# Shaping an antibody Fv against a Thermococcus TonB-dependent receptor

The target, a TonB-dependent receptor from Thermococcus sp., or possibly one domain of it: MGHSIHYKTNIVRWSGFRELVKRVAYGIGYEVEVEKNYLVLNPGHPLVEPLIIEKKGMGFAKTNLIEPHHSIYLLVLHSVAFFGSVELWED

The starting antibody Fv: VH: QVQLVQSGAEVKKPGASVKVSCKASGYTFTHDEDSWVRQAPGQGLEWMGWIILDDGGTSYNQKLQGRVTMTTDTSTSTAYMELRSLRSDDTAVYYCARDVAGPGVALPYWGQGTLVTVSS VL: DIVMTQSPDSLAVSLGERATINCKSSQSLLLGSLKLHNLTWYQQKPGQPPKLLIYWSDQQFSGVPDRFSGSGSGTDFTLTISSLQAEDVAVYYCQSFYGSIETFGQGTKLEIK

Predicted complex (target, then binder):
Amino acid sequence: MGHSIHYKTNIVRWSGFRELVKRVAYGIGYEVEVEKNYLVLNPGHPLVEPLIIEKKGMGFAKTNLIEPHHSIYLLVLHSVAFFGSVELWED
Amino acid sequence: QVQLVQSGAEVKKPGASVKVSCKASGYTFTHDEDSWVRQAPGQGLEWMGWIILDDGGTSYNQKLQGRVTMTTDTSTSTAYMELRSLRSDDTAVYYCARDVAGPGVALPYWGQGTLVTVSS
Amino acid sequence: DIVMTQSPDSLAVSLGERATINCKSSQSLLLGSLKLHNLTWYQQKPGQPPKLLIYWSDQQFSGVPDRFSGSGSGTDFTLTISSLQAEDVAVYYCQSFYGSIETFGQGTKLEIK
Repeated sequence: MGHSIHYKTNIVRWSGFRELVKRVAYGIGYEVEVEKNYLVLNPGHPLVEPLIIEKKGMGFAKTNLIEPHHSIYLLVLHSVAFFGSVELWED
Repeated sequence: QVQLVQSGAEVKKPGASVKVSCKASGYTFTHDEDSWVRQAPGQGLEWMGWIILDDGGTSYNQKLQGRVTMTTDTSTSTAYMELRSLRSDDTAVYYCARDVAGPGVALPYWGQGTLVTVSS
Repeated sequence: DIVMTQSPDSLAVSLGERATINCKSSQSLLLGSLKLHNLTWYQQKPGQPPKLLIYWSDQQFSGVPDRFSGSGSGTDFTLTISSLQAEDVAVYYCQSFYGSIETFGQGTKLEIK
């Protein structure tokens, strides 16, 4: 039985958010890929999908509730509210 | 150096419209927001809204909804703010501000301001 | 929506003395366990646009004199000028951005006593 985080983002201060995510990824040892309109945050865990955040869009990531990755994903996604808007839900 | 240059002062009658321009130089026009803030004489700063320069997305102050339109011309690095149905209490200095190549959470670059006077 | 309330509305401080300006938000500005606060301070001198002083509650912007510092957490924030200079006469504003909305405090006027 898998567990996923779903999200809808509209990130106004995109440059600031990308810099925050890069700093977090560096500090905790996640791989990060930053593109013009999206970024990918990857813990490198076989049972945790990479977190793909579009500047404006919808997505999801299966975490299977595996810590600390599940909680870190929620922290990053909740931080979007300081750079734009975000809606979150889990299943 | 990043510079924001706004169009000149304007005098308008009630009911008219005004369109203020804000042209940037010293950087490549990208994903940055252009925010508009006004200040009535002797008063504080009032946020009017922002526009995203490359996709045209906007958010406006609810108090001004229906009277304000923001647009961009990316080929000239210029943002525009139009305020319609002007009233005497719209007399203010209008500023543009941008977060370009800055801290990503604040507005480091401001235009010089444009005085708009609305009088009968 | 966030409401930003500054205190006092105005103050007068002697040259060389410490000036303290407070800002209170209607909700926490803390970014979870990241220990970052989305609170910004601006200085506005007469006839000039605002100038950025402090971001992330305590980070000095480039070129800002060391006498300017920010502190605080959660909902309560302070701008401190450790030794007031004549050029510091201005109105000071706190500001945050949340849910795609920018919010400014009402401003605090600082004068020389």

The site combines a target loop carrying Val12 and Arg13 with a hydrophobic helical surface that includes Leu20, Val24, Phe82 and Phe83. Antibody residues are marked VH or VL, unmarked residues belong to the target, and numbering runs sequentially along each chain instead of following an antibody scheme.

All structures and changes in binding here are computed predictions, and no measurement has confirmed them. Each step makes two replacements in the parent, the best design up to that point.

## CDR-L3 and CDR-H3 beside Phe82 and Phe83

VH His31 rests against Lys36, while VL Phe97 lies among Val12, Arg13, Phe82 and Phe83. Is it correct to say that VH p.His31Ser with VL p.Phe97Tyr outperforms the starting design?

No, it is predicted to underperform, and the start remains the parent. The variant cannot be placed reliably on the target, so its contacts are unknown. The tyrosine hydroxyl may suit this largely nonpolar spot poorly, or serine may be too short to reach Lys36.

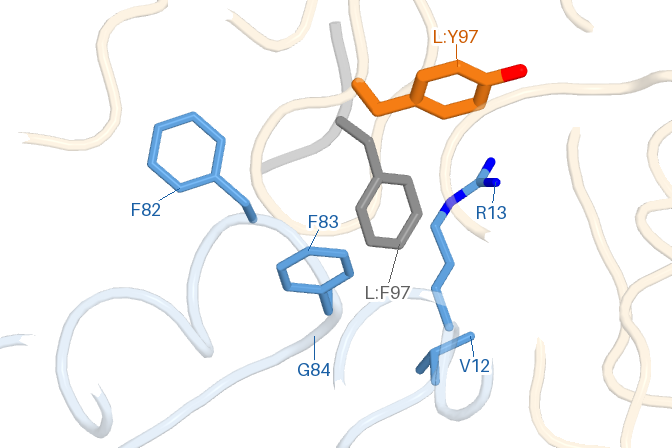
VL p.Phe97Tyr is shown with the old side chain in gray, the new one in orange, and target residues including Val12, Arg13, Phe82 and Phe83 in blue. Here and below, any dashes link polar atoms that lie close in one sampled model; the text goes by what most predictions agree on, which may be fewer bonds.

VL Leu29 only grazes Phe82, a residue that VL Phe97 contacts more fully. Does VL p.Leu29Ile with VL p.Phe97Leu make a stronger binder?

No, it is modelled as a weaker one, with no dependable structure, and is dropped. Leucine keeps the hydrophobic character of VL Phe97 but lacks its flat ring, so shape may matter, although the isoleucine could also contribute.

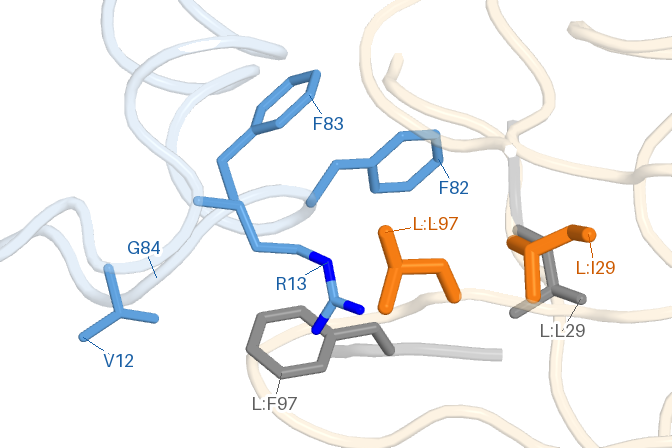
VL p.Phe97Leu and VL p.Leu29Ile appear with target Val12, Arg13, Phe82 and Phe83.

VH Pro103 has no lasting contact with the target, whereas VH Val105 leans on Phe83 and hydrogen-bonds to Arg13 through its backbone. Would VH p.Pro103Val with VH p.Val105Thr be a step backward?

No, the prediction is a step forward, and both replacements enter the parent. VH Thr105 keeps the earlier contacts and also presses against Arg13, while VH Val103 still has no regular partner. Elsewhere, VH Asp99 now meets Arg13 and VL Leu31 reaches Phe83. Threonine has roughly valine's shape but adds a hydroxyl, which may suit the neighbourhood of an arginine. Removing proline could also let the loop settle differently.

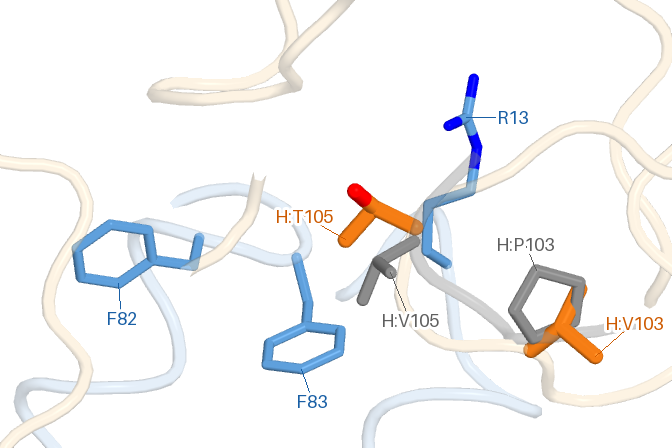
VH p.Val105Thr and VH p.Pro103Val are drawn with target Arg13, Phe82 and Phe83.

## Around Val12 and Arg13

VH Ile52 sits against Val12, and VL Glu102 forms a salt bridge with Arg13. Is it fair to say that VH p.Ile52Phe with VL p.Glu102Trp outperforms the parent?

No, it is predicted to fall far short and is discarded. No trustworthy structure emerges, but tryptophan cannot supply the charge that pairs with Arg13, and two larger rings may crowd the target loop.

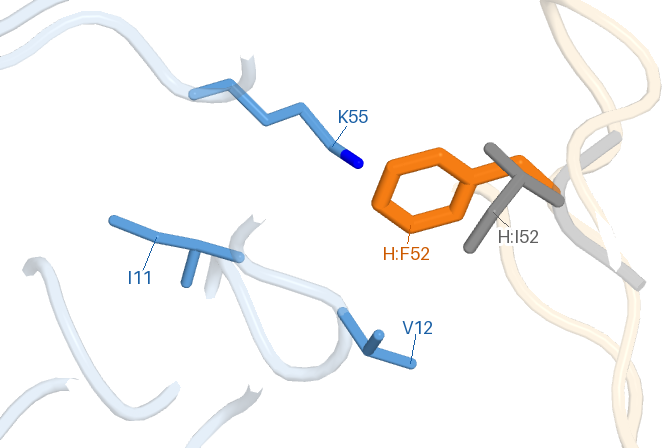
VH p.Ile52Phe is laid onto the parent's pose beside target Ile11, Val12 and Lys55.

VH Asp99 touches Arg13, as does VL Phe97 along with Val12, Phe82 and Phe83. Is the variant with VH p.Asp99Ile and VL p.Phe97His a stronger binder?

No, it is computed to be much weaker, and the parent stands. Its placement is unresolved. Losing an acid near Arg13 and putting a more polar ring beside the target's phenylalanines are both plausible costs.

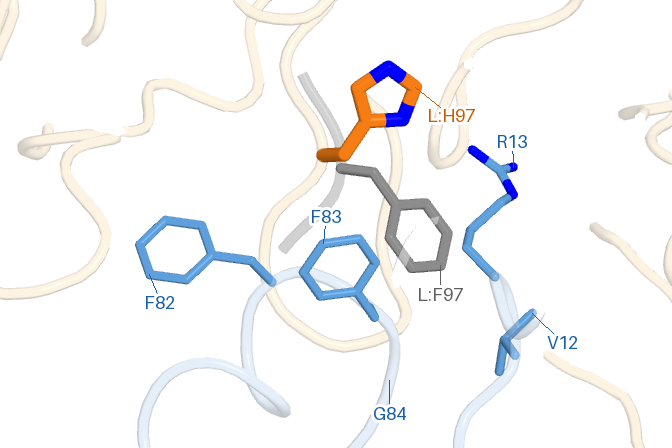
VL p.Phe97His is overlaid on the parent's pose among target Val12, Arg13, Phe82 and Phe83.

VH Gly104 brushes Gly16 and Phe83, and VL Phe97 has the same partners as before. Would VH p.Gly104Asp with VL p.Phe97Pro set the binder back?

Yes, predicted binding worsens sharply, and neither is kept. Without a reliable complex the cause is conjecture: proline removes the aromatic ring and constrains CDR-L3, while aspartate adds bulk and charge where there may be little room.

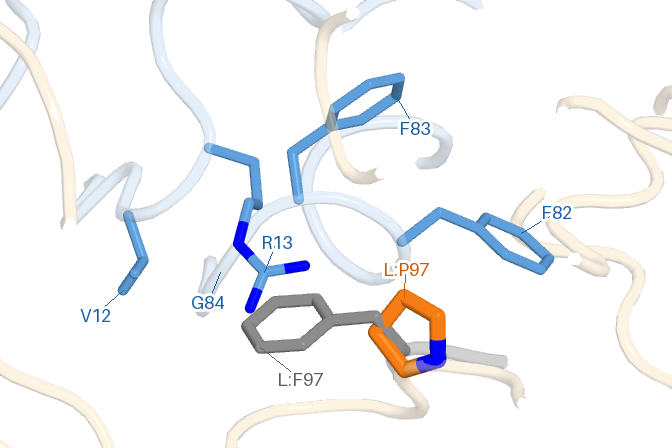
VL p.Phe97Pro is placed on the parent's pose with target Val12, Arg13, Phe82 and Phe83.

VL Leu30 makes only glancing contact with Phe82, at the edge of the patch that VL Phe97 covers. Does VL p.Leu30Ile with VL p.Phe97Gln outperform the parent?

It does not; it is expected to underperform badly and is set aside, its contacts undetermined. Flexible, polar glutamine seems a poor substitute for a phenyl ring, though the milder isoleucine replacement cannot be cleared of blame.

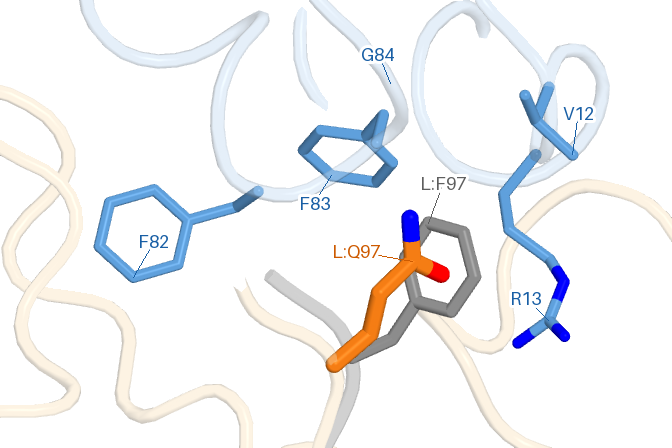
VL p.Phe97Gln is superimposed on the parent's pose near target Val12, Arg13, Phe82 and Phe83.

VH Leu107 and VL Phe97 both lie against Arg13. Does VH p.Leu107Lys with VL p.Phe97Ala give a stronger binder?

No, the modelled binder is far weaker, has no settled position and goes no further. Lysine could repel Arg13, and alanine probably leaves a gap where the ring meets the target.

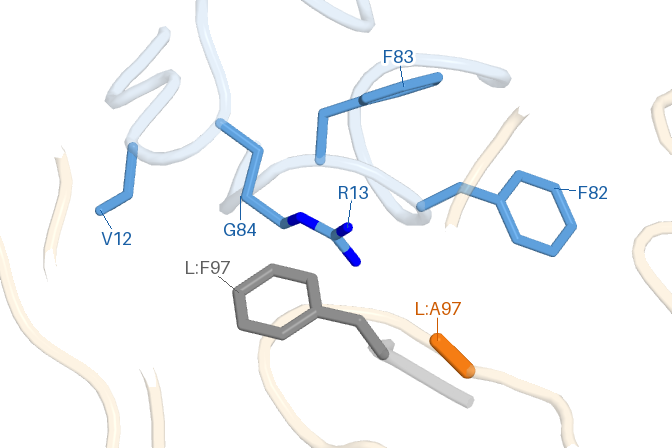
VL p.Phe97Ala is seen with target Val12, Arg13, Phe82 and Phe83.

## The helical surface and the edges of the loop

VL Asn38 rests on Phe82, and VL Tyr98 on both Ala81 and Phe82. Would VL p.Asn38Val with VL p.Tyr98Arg be a step backward?

Yes, computed binding worsens greatly, so the parent is unchanged. The new contacts cannot be assigned. Arginine brings a charge to a nonpolar patch, which may be costly, but this step cannot separate its effect from that of the valine.

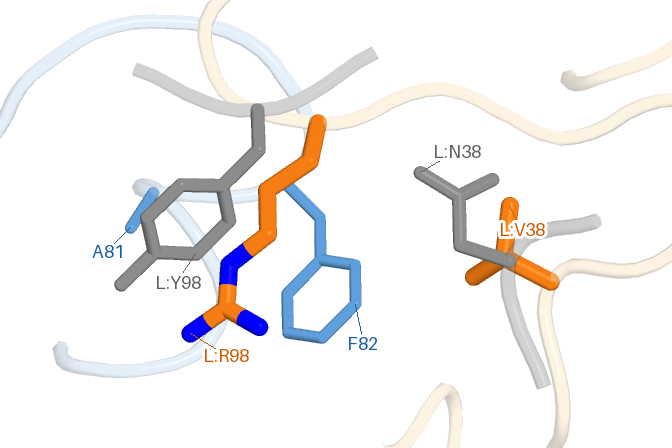
VL p.Tyr98Arg and VL p.Asn38Val are shown beside target Ala81 and Phe82.

VH Asp99 contacts Arg13, and VL Leu36 lies along Arg23. Is it correct that VH p.Asp99Thr with VL p.Leu36Ile beats the parent?

No, it trails far behind in the prediction, lacks a credible structure and is rejected. Both replacements tried at VH Asp99 remove a negative charge near Arg13, which suggests a shared cause, though neither is tested alone.

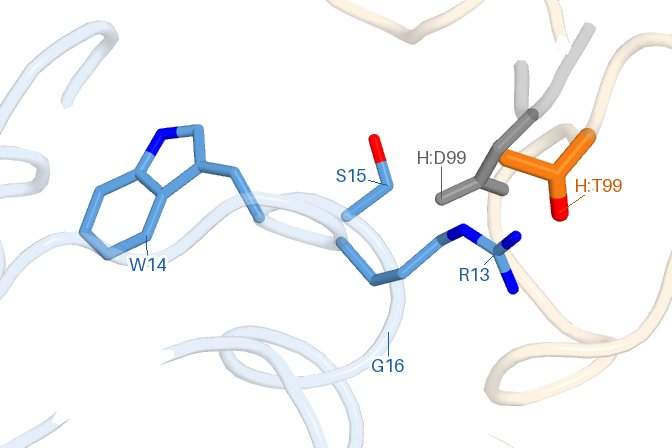
VH p.Asp99Thr appears with target Arg13, Trp14, Ser15 and Gly16.

VL Gln59 just reaches Arg23, and VL Ser100 skims Val12, Gly84 and Ser85. Is the variant with VL p.Gln59Ile and VL p.Ser100Leu a stronger binder?

No, it is predicted to be weaker and is not retained. VL Leu100 settles against Val12 and VL Ile59 still only brushes Arg23, but the antibody shifts. VH Trp50 gains contact with Arg13, and VH Asp55 forms a salt bridge with Lys55. Meanwhile, Arg13 loses its packing with VH Glu33 and VH Asp99 and its hydrogen bond to the VH Thr105 backbone. These losses may outweigh the new contacts.

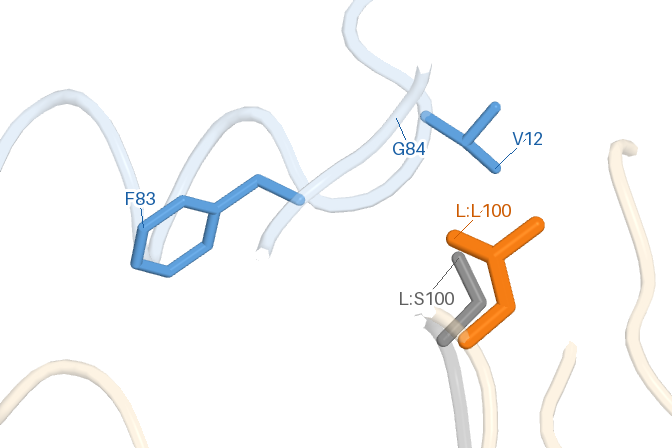
VL p.Ser100Leu is shown near target Val12, Phe83 and Gly84, with the parent laid onto the new pose.

VH Gly102 lightly touches Glu19, while VH Thr105 contacts Arg13 and Phe83 and makes its backbone hydrogen bond to Arg13. Would VH p.Gly102Gln with VH p.Thr105Lys lose ground?

Yes, expected binding drops steeply, and the pair is abandoned. The bound arrangement is uncertain, but a long, positive lysine probably fits poorly beside Arg13, and glutamine may restrict a loop that relies on glycine's flexibility.

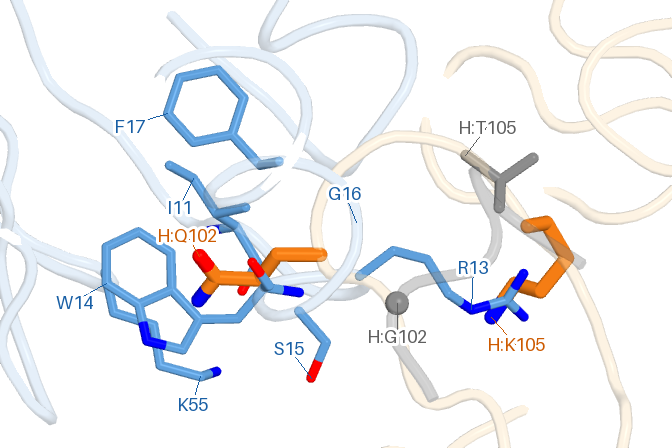
VH p.Gly102Gln and VH p.Thr105Lys are laid onto the parent's pose near target Arg13, Trp14, Ser15 and Gly16.

VH Gly57 has no consistent target partner, and VL Leu36 still lies along Arg23. Is it correct to say that VH p.Gly57Glu with VL p.Leu36Tyr outperforms the parent?

Yes, it is predicted to do so, and it becomes the new parent. VH Glu57 hydrogen-bonds to Asn10 and forms a salt bridge with Lys56. VL Tyr36 keeps the contact with Arg23 and adds a hydrogen bond to it. Each offers a polar partner to polar target residues, so either or both may explain the gain.

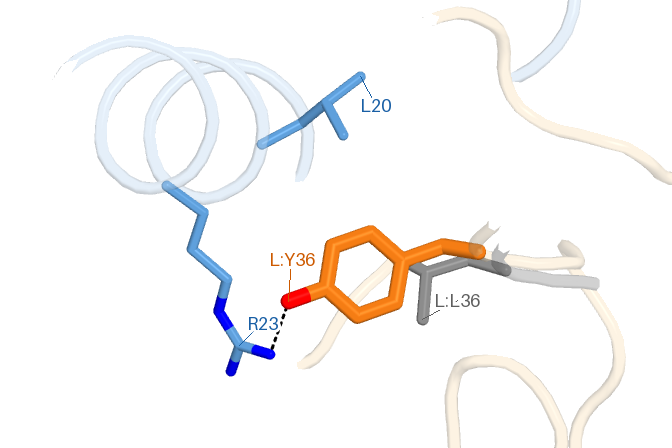
VL p.Leu36Tyr is drawn with target Leu20 and Arg23.

## The side chains facing Arg13

VH Thr105 retains its contacts with Arg13 and Phe83, and VL Phe97 now touches Val12, Arg13 and Phe83. Does VH p.Thr105Met with VL p.Phe97Asp make a stronger binder?

No, it is computed to be far weaker, with no clear placement, and the parent stays. Aspartate might attract Arg13, but it cannot cover Phe83 as a ring does. Methionine may also be too long for a position that accepts valine and threonine.

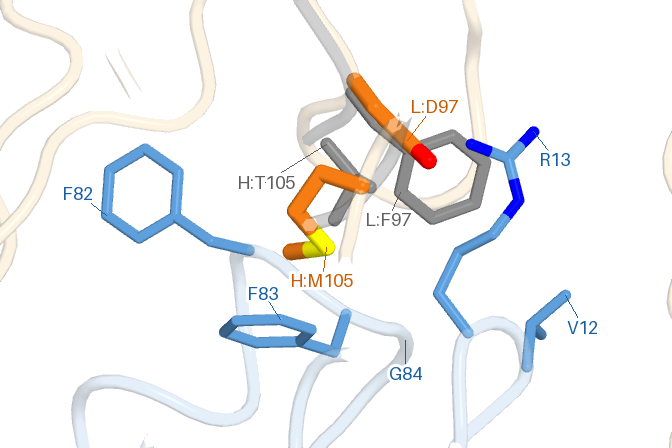
VH p.Thr105Met and VL p.Phe97Asp are overlaid on the parent's pose with target Val12, Arg13, Phe82 and Phe83.

VL Asn38 sits against Phe82, and VL Glu102 pairs with the charge of Arg13. Would VL p.Asn38Val with VL p.Glu102Asp be a step backward?

No, it is modelled as an advance, and both are carried forward. VL Asp102 keeps the salt bridge, while VL Val38 has no persistent target contact. The antibody shifts, bringing VH Trp50 against Arg13, VH Glu57 against Val12, and VH Asp55 into a salt bridge with Lys55. It gives up the contact of VH Glu33 with Val12 and the hydrogen bonds from VH Ser35 to Arg13 and VH Glu57 to Asn10.

The shorter acid may encourage a better fit, but this exchange of contacts does not clearly explain the gain. Valine's acceptance here hints that VL p.Tyr98Arg is the costlier half of the earlier pair.

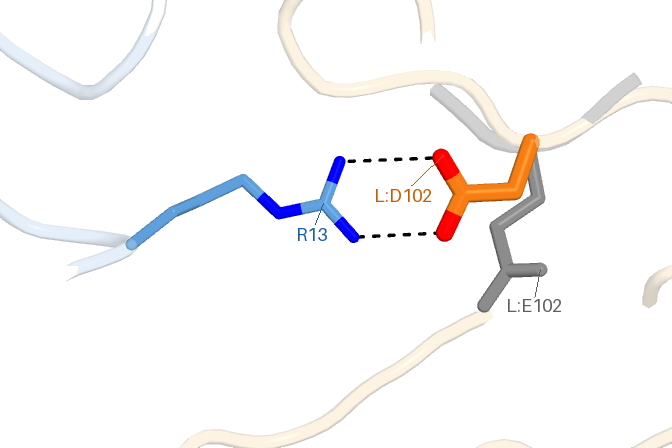
VL p.Glu102Asp is shown with target Arg13, the parent being laid onto the new pose.

VH Glu33 forms a salt bridge with Arg13, and VL Phe97 lies against Arg13 and Phe83. Is it true that VH p.Glu33Asn with VL p.Phe97Asp outperforms the parent?

No, it is predicted to underperform by a wide margin and is not adopted. Its contacts are unknown, but an acid at VL position 97 apparently cannot make up for losing both the ring and an existing salt bridge.

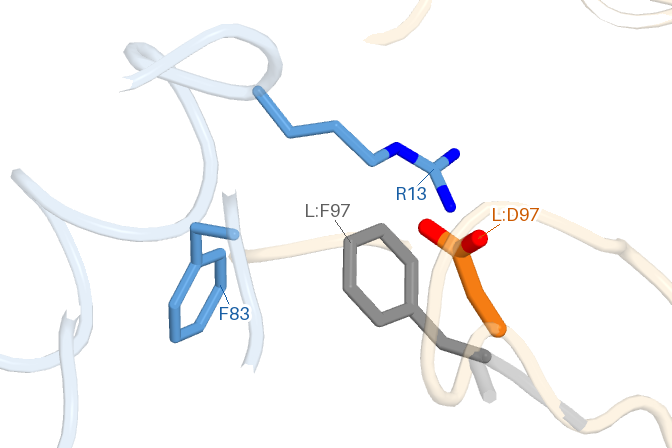
VL p.Phe97Asp is placed on the parent's pose beside target Arg13 and Phe83.

## The whole interface

The best design overall: VH: QVQLVQSGAEVKKPGASVKVSCKASGYTFTHDEDSWVRQAPGQGLEWMGWIILDDGETSYNQKLQGRVTMTTDTSTSTAYMELRSLRSDDTAVYYCARDVAGVGTALPYWGQGTLVTVSS VL: DIVMTQSPDSLAVSLGERATINCKSSQSLLLGSLKYHVLTWYQQKPGQPPKLLIYWSDQQFSGVPDRFSGSGSGTDFTLTISSLQAEDVAVYYCQSFYGSIDTFGQGTKLEIK

It carries VH p.Gly57Glu, p.Pro103Val and p.Val105Thr, together with VL p.Leu36Tyr, p.Asn38Val and p.Glu102Asp. It is predicted to bind far better than the start, and confidence in its modelled interface is moderate.

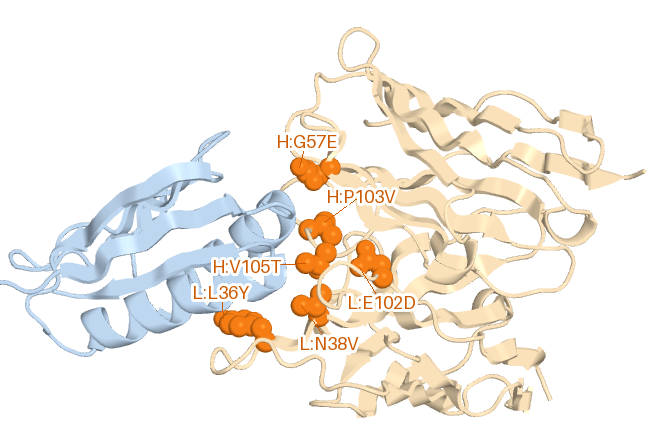
The final complex shows the target in pale blue, the antibody in pale orange, and side chains that differ from the start as orange spheres.

What does this target want from a binder?

The predictions favor surrounding Arg13 with acids and aromatic rings. VH Glu33 and VL Asp102 supply the salt bridges, VH Trp50 spans Val12 and Arg13, and VL Phe97 spans Arg13 and Phe83. Every variant lacking that phenylalanine fares worse, although each also carries a second replacement.

On the helical surface, they favor hydrophobic and aromatic side chains. VL Leu31 and VL Leu34 between them cover Leu20, Val24, Leu75, Phe82 and Phe83. VL Tyr36 and VL Trp56 lie against Leu20 and Arg23, with VL Tyr36 hydrogen-bonding to the Arg23 backbone. At the rim, polar partners suit the target: VH His31 hydrogen-bonds to Asn37 and the Lys36 backbone, and VH Asp55 pairs with Lys55.

As far as paired replacements can show, the predictions also favor keeping VH Asp99, VL Tyr98, the CDR-H3 glycines and a small branched residue at VH position 105. They argue against positive charges near Arg13, bulky rings in place of VH Ile52 and the acid at VL position 102, and extra hydrophobic contact that comes at the expense of the network around Arg13.